Biochemist: The target is a BolA family transcriptional regulator from Gammaproteobacteria: MLSETVKRRIQEALPDAAITIKGEGCSLEALVISEAFAGKSRIQQHRMVMERVKDLIASGELHALSVTTYTPEDWAGRGRE

The starting antibody Fv is: VH: QVQLQESGPGLVKPSETLSLTCTVSGFSVNAGQLHWVRQAPGKGLEWLGVIIDPRKAFYNTPFTSRLTISVDTSKNQFSLKLSSVTAADTAVYYCARLLSENGDHWGQGTLVTVSS VL: EIVLTQSPDFQSVTPKEKVTITCRASQSVSNDLHWYQQKPDQSPKLLIKHASTLQSGIPSRFSGSGSGTDFTLTINSLEAEDAATYYCQQDHSSPITFGQGTKLEIK

Backbone model:
Amino acid sequence: MLSETVKRRIQEALPDAAITIKGEGCSLEALVISEAFAGKSRIQQHRMVMERVKDLIASGELHALSVTTYTPEDWAGRGRE
Amino acid sequence: QVQLQESGPGLVKPSETLSLTCTVSGFSVNAGQLHWVRQAPGKGLEWLGVIIDPRKAFYNTPFTSRLTISVDTSKNQFSLKLSSVTAADTAVYYCARLLSENGDHWGQGTLVTVSS
Amino acid sequence: EIVLTQSPDFQSVTPKEKVTITCRASQSVSNDLHWYQQKPDQSPKLLIKHASTLQSGIPSRFSGSGSGTDFTLTINSLEAEDAATYYCQQDHSSPITFGQGTKLEIK
């Protein structure tokens, strides 16, 4: 429910993204893989994702979101954690 | 509606730890992207670091060994601790939320003087 | 780290004149170059985001242009309240950096 909402909000802003949401309850982890991150700093990439859910965090519905970002190229070349 | 306000001691002795708190209203510190920036008297702006979410911070290279930025979610605050200060750390310290879709928000700044 | 070099360091200008301030990045920042105004004893104020996007509440006499390494802030008809120090800032790469500043005075 909450994970579906979080995924949907990120997906709307990043239509080509591959998104994996993990965790239970209101503290979630997101892995986001998108071409939109190309040429952007880690700070910028994280901001792109967090701006999508900031209202959920403000309301307390989402307690925290931990975000990991990759381009598809970086994801393929670095492997998974 | 979004407001940030710095607080902390205005005078710190050399070699001690400078400790400041930024109180945030109108958004949650858990949303991250909360920065510290300082400005020595008569000088330019110097970025110190950011906490991008409650557990992950990035620091400007000269400060990596001395600077900690952290969040207190229960008070909706984030803080700066700068250890082993010298006179070179005398500055106005700003907390800020930078480059949001809703613009920038800066505290009014607080002067910290490092003097024996 | 990306060094931002502004020109000029200081400019004294007659009201109603056009003012141009430049910012040169040591390597490409794409359009991730932002402009700030700071008046004495005040916090910085964001004027322009992403090279050219004028922020809400900023007078239309302010404009920005450029991409890559060369950027310009323009004030088309200077007013007395525009006396301030202007900074460019990039967040393309960590660490975030500011230019050294351009102090603008009214003649």

Where do they meet?

Structural biologist: Mainly along the target's helical stretch from Arg42 to Ala58, beside loop residues Ser41 and His63 and a strand carrying Ser66 and Val67. Antibody residues take H: or L: for heavy or light chain, target residues have no prefix, and numbering is sequential along each chain. All structures and binding effects here are computed predictions, not measurements.

Biochemist: Does H:F58I, in CDR-H2, make the association less stable?

Structural biologist: No, it is predicted to become more stable. Isoleucine keeps phenylalanine's contact with Arg42 but gives up Ile43, which H:Ile52 takes over. Hydrogen bonds appear from H:Gln33 to Arg47 and from H:Asp53 to the Val67 backbone, so less bulk may let neighbours settle. This mutant becomes the reference, on which the next substitution is made and judged.

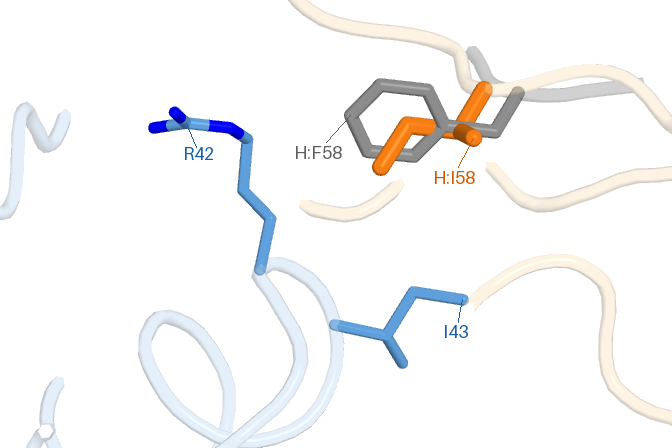
H:F58I beside Arg42 and Ile43, with the old side chain gray, the new one orange and target residues blue. Here and below, any dashes link polar atoms that lie close in one sampled model; the text follows the consensus of the predictions, so the two can differ.

Biochemist: What does H:D53G, also in CDR-H2, do to affinity?

Structural biologist: It sharply lowers predicted affinity. Aspartate rests against Met50 and hydrogen-bonds to the Val67 backbone. The mutant has no reliable placement, perhaps because glycine removes that anchor and loosens the loop.

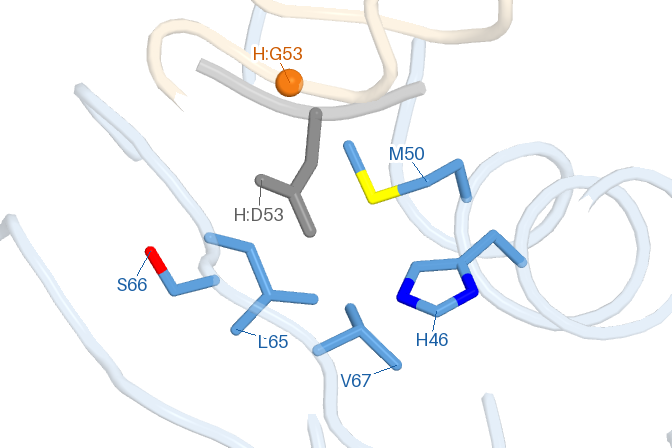
H:D53G overlaid on the reference pose, near Met50 and Val67.

Biochemist: Would H:Q33R, in CDR-H1, be a gain or a loss?

Structural biologist: A large predicted loss. Glutamine hydrogen-bonds to Arg47 and the Ile43 backbone. With arginine, no convincing complex emerges; a longer, positive side chain may crowd and repel Arg47.

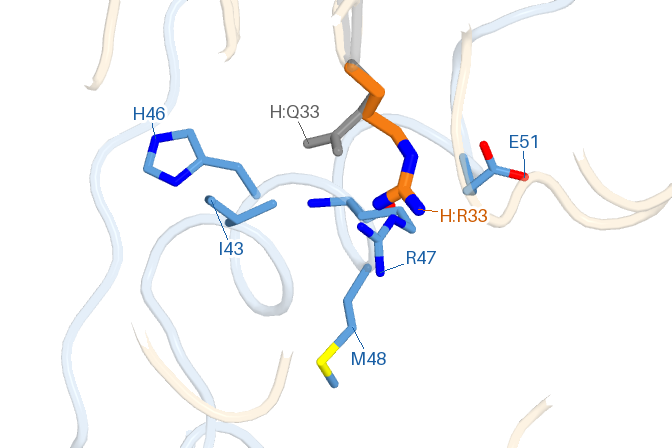
H:Q33R overlaid on the reference pose, near Ile43 and Arg47.

Biochemist: Does H:L99D, in CDR-H3, destabilize the association?

Structural biologist: Yes, severely, in the prediction. Leucine lies against Arg47. Aspartate might seem a natural partner for arginine, but the mutant cannot be placed with confidence, suggesting that nonpolar packing matters here.

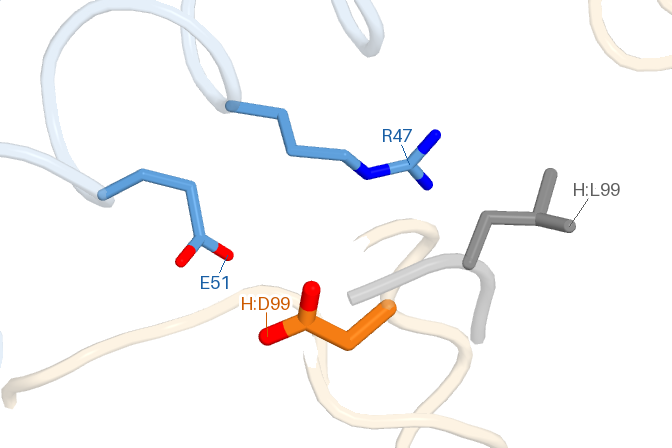
H:L99D near Arg47 and Glu51.

Biochemist: What does H:D53L do to affinity?

Structural biologist: Predicted affinity falls steeply, and the binding geometry becomes uncertain. Leucine could suit Met50, but its side chain cannot hydrogen-bond to Val67, so polarity probably counts.

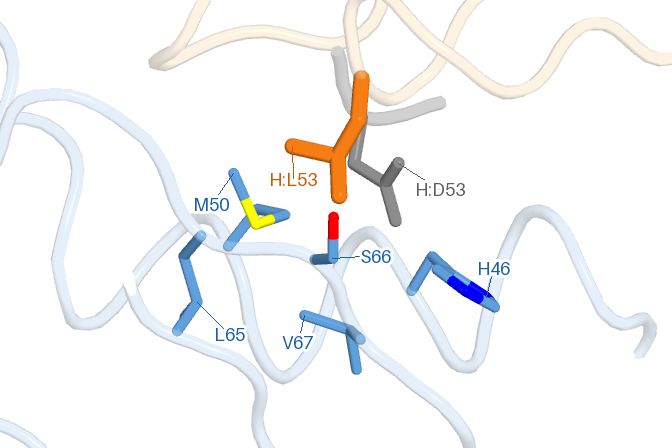
H:D53L overlaid on the reference pose, near Met50 and Val67.

Biochemist: Would H:D53E be a gain or a loss?

Structural biologist: A predicted gain, and the new reference. Glutamate leaves Met50, keeps the Val67 bond, and adds packing and hydrogen bonds with His46 and Ser66. One extra methylene apparently brings the carboxylate within reach of more partners. Meanwhile, contact with Ile43 passes from H:Ile52 to H:Ile58.

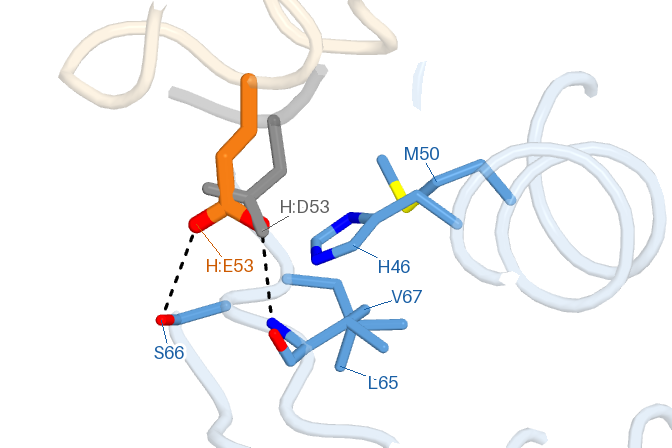
H:D53E near His46, Ser66 and Val67.

Biochemist: Does L:D91T, in CDR-L3, make the association less stable?

Structural biologist: Yes, the modelled association is much less stable. Aspartate forms a salt bridge with Arg47 and hydrogen bonds with Gln44, while its backbone also engages Ser41. Threonine yields no dependable arrangement, plausibly because it lacks the charge.

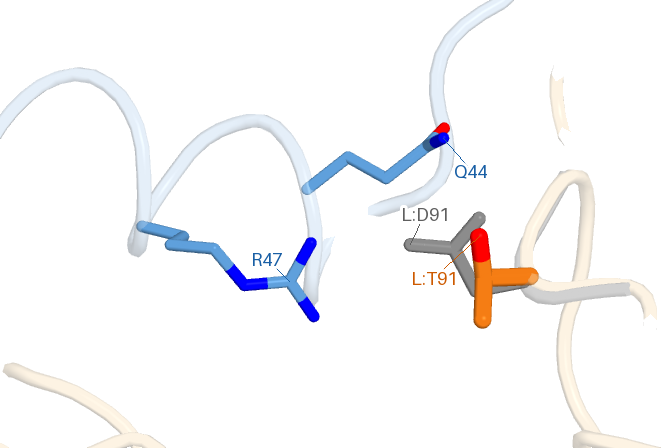
L:D91T overlaid on the reference pose, near Gln44 and Arg47.

Biochemist: What does H:E53F do to affinity?

Structural biologist: It greatly lowers computed affinity, leaving the pose unresolved. A bulky, nonpolar ring presumably cannot replace glutamate's hydrogen bonds to His46, Ser66 and Val67.

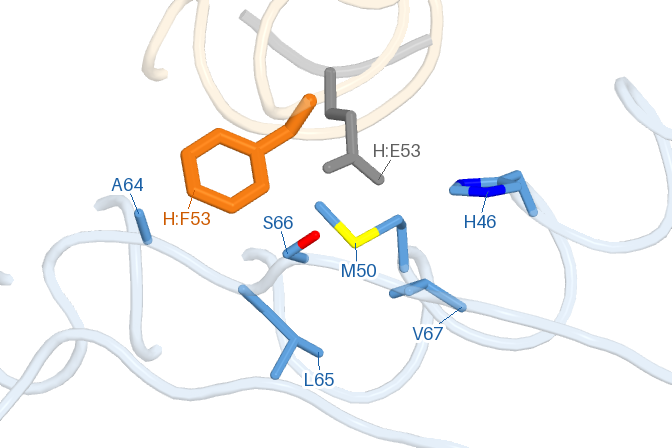
H:E53F overlaid on the reference pose, near His46, Ser66 and Val67.

Biochemist: Is H:I52L, in CDR-H2, a gain or a loss?

Structural biologist: A predicted gain, so it becomes the reference. Leucine retains the packing against His46, which now also hydrogen-bonds to the H:Leu52 backbone and to H:Gln33. Moving the side-chain branch away from the backbone may allow a closer fit.

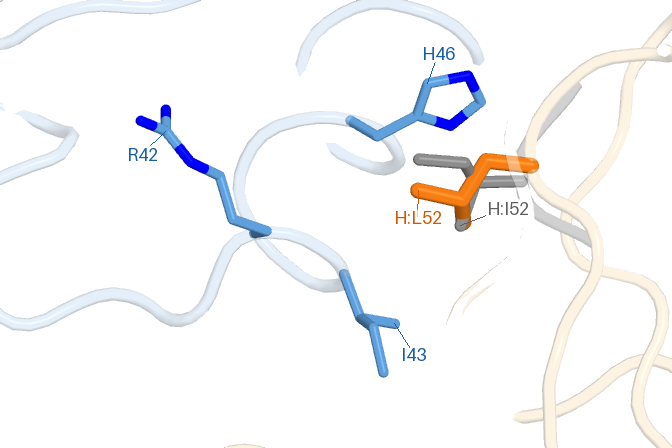
H:I52L near Arg42, Ile43 and His46.

Biochemist: Does L:H92Q, in CDR-L3, destabilize the association?

Structural biologist: No, predicted stability is about the same, and the reference stays. Histidine only grazes the Gly39 to Ser41 loop and Gln44. Glutamine hydrogen-bonds to the Gly39 backbone and pairs backbone to backbone with Ser41, while H:Ala31 meets Lys54. The new bonds may merely replace bonds to water.

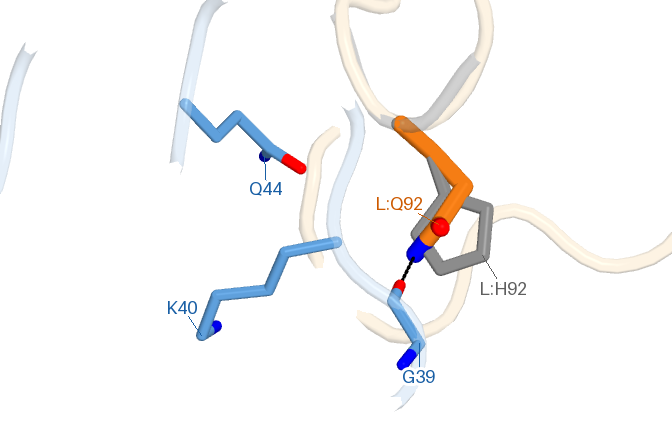
L:H92Q near Gly39, Lys40 and Gln44.

Biochemist: What does H:L98Y, in CDR-H3, do to affinity?

Structural biologist: Predicted affinity drops sharply. Both residues only brush Arg47, so direct contacts don't explain it. Elsewhere, H:Ser28 leaves Ile57, H:Leu52 loses its bond to His46, and H:Arg97 loses a salt bridge to Glu51. The larger ring may displace the surrounding loops.

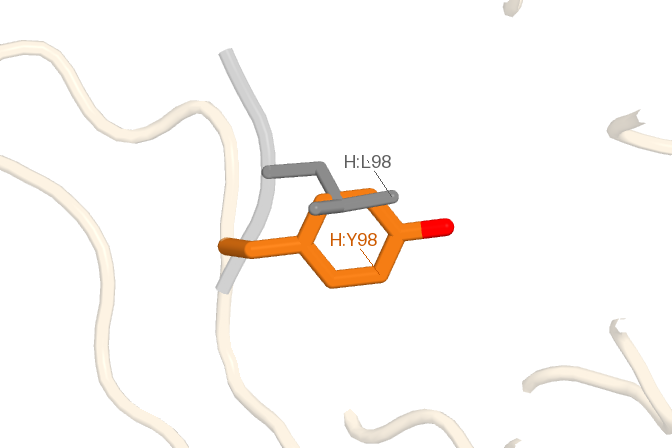
H:L98Y, with no target residue close enough to draw.

Biochemist: Would L:D91H be a gain or a loss?

Structural biologist: A large computed loss, without a trustworthy pose. Histidine, like threonine, offers Arg47 no negative charge, and it may also crowd Gln44.

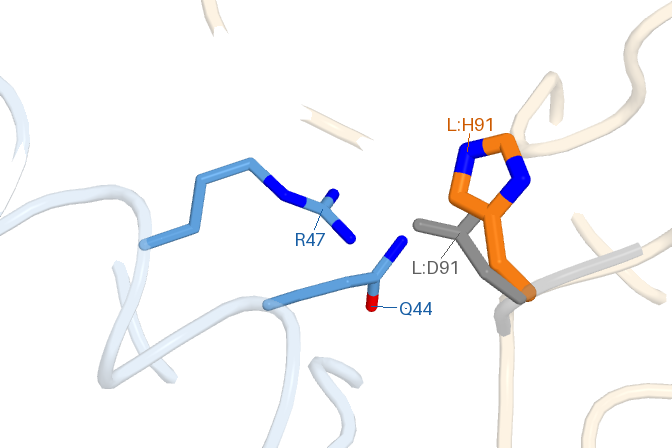
L:D91H overlaid on the reference pose, near Gln44 and Arg47.

Biochemist: Does H:E101V, in CDR-H3, make the association less stable?

Structural biologist: Yes, predicted stability falls. Valine preserves the packing and backbone hydrogen bond with Glu51 and removes a close pairing of negative charges there, but forfeits the salt bridge to Arg52. That bridge seems to outweigh the repulsion.

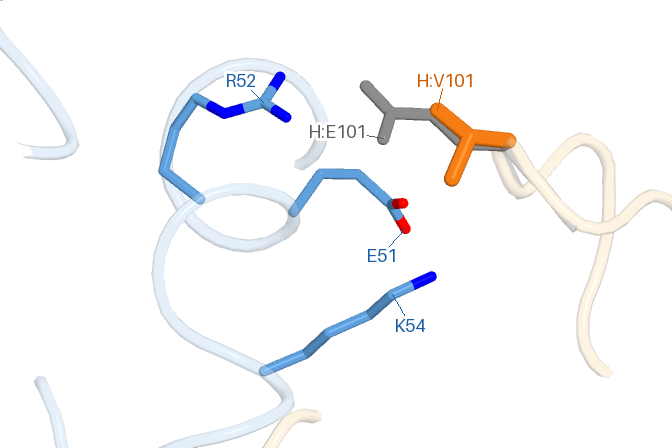
H:E101V near Glu51, Arg52 and Lys54.

Biochemist: What does H:I58P do to affinity?

Structural biologist: It lowers modelled affinity greatly. Proline abandons Arg42 and scarcely reaches Ile43. His46 loses its bonds to H:Leu52 and the H:Glu53 side chain, engaging the latter's backbone instead. H:Ser28 also leaves Ile57, though H:Ala31 gains Lys54. Proline's constrained backbone probably distorts CDR-H2.

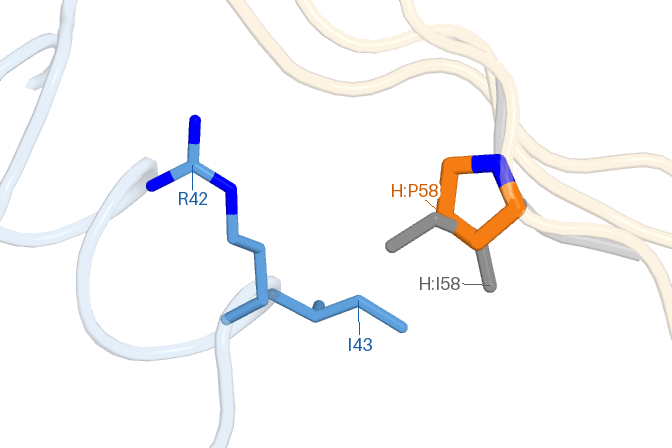
H:I58P near Arg42 and Ile43.

Biochemist: Would H:I58V be a gain or a loss?

Structural biologist: Neither, by prediction, so isoleucine stays. Valine makes only glancing contact with Arg42, which suggests that proline's cost comes from something beyond losing that packing.

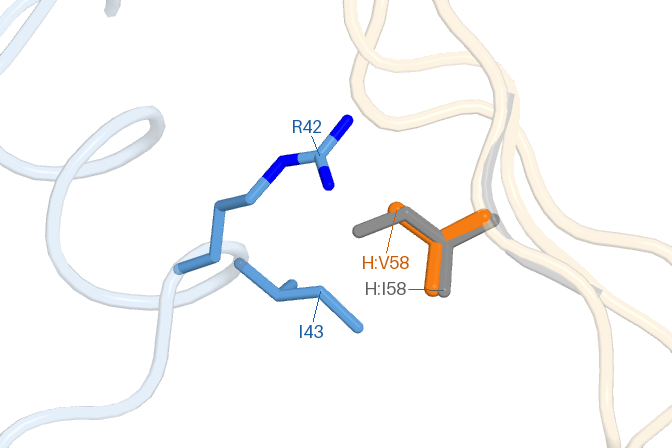
H:I58V near Arg42 and Ile43.

Biochemist: Does H:N30A, in CDR-H1, destabilize the association?

Structural biologist: No, predicted stability rises, and this becomes the reference. Asparagine's hydrogen bond to the His63 backbone goes, and alanine only skims Ile57 and His63. However, H:Phe27 and H:Ala31 now lean on Lys54, so the smaller residue may let the loop settle against the helix.

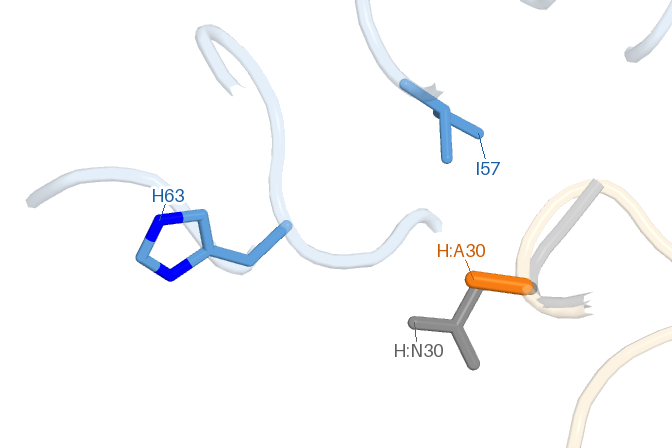
H:N30A near Ile57 and His63.

Biochemist: What does H:L52S do to affinity?

Structural biologist: Predicted affinity plunges. Leucine nestles against Ile43 and His46, with its backbone bonded to the latter. Small, polar serine probably cannot fill that space, and no credible complex emerges.

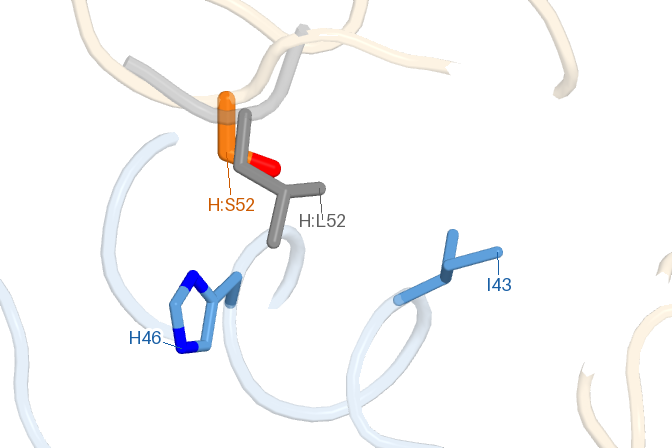
H:L52S overlaid on the reference pose, near Ile43 and His46.

Biochemist: Which design is best overall?

Structural biologist: H:N30A/I52L/D53E/F58I, predicted to bind far better than the start: VH: QVQLQESGPGLVKPSETLSLTCTVSGFSVAAGQLHWVRQAPGKGLEWLGVILEPRKAIYNTPFTSRLTISVDTSKNQFSLKLSSVTAADTAVYYCARLLSENGDHWGQGTLVTVSS VL: EIVLTQSPDFQSVTPKEKVTITCRASQSVSNDLHWYQQKPDQSPKLLIKHASTLQSGIPSRFSGSGSGTDFTLTINSLEAEDAATYYCQQDHSSPITFGQGTKLEIK

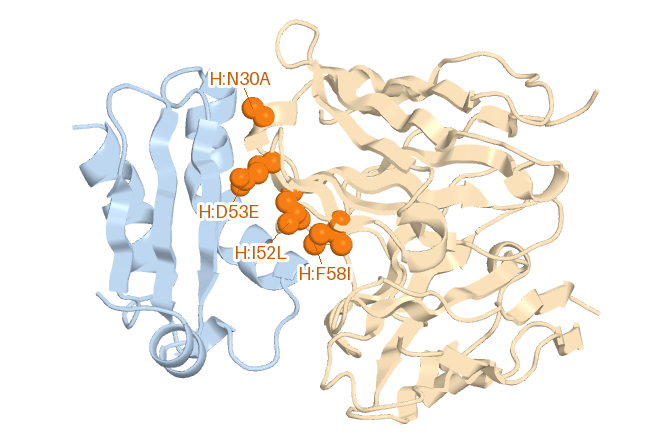
The final complex, with the target pale blue, the binder pale orange and side chains that differ from the start as orange spheres.

Biochemist: So what does this target want from a binder?

Structural biologist: The predictions favor carboxylates at particular spots: H:Glu53 reaching His46, Ser66 and Val67, L:Asp91 facing Gln44 and Arg47, and H:Glu101 paired with Arg52. They favor aliphatic packing by H:Leu52 on Ile43 and His46 and by H:Leu99 on Arg47, with neutral H:Gln33 hydrogen-bonding to the helix. Alanine suits H:30, and isoleucine or valine suits H:58.

They disfavor removing those carboxylates, making those leucines polar, or placing arginine at H:33, proline at H:58 or tyrosine at H:98.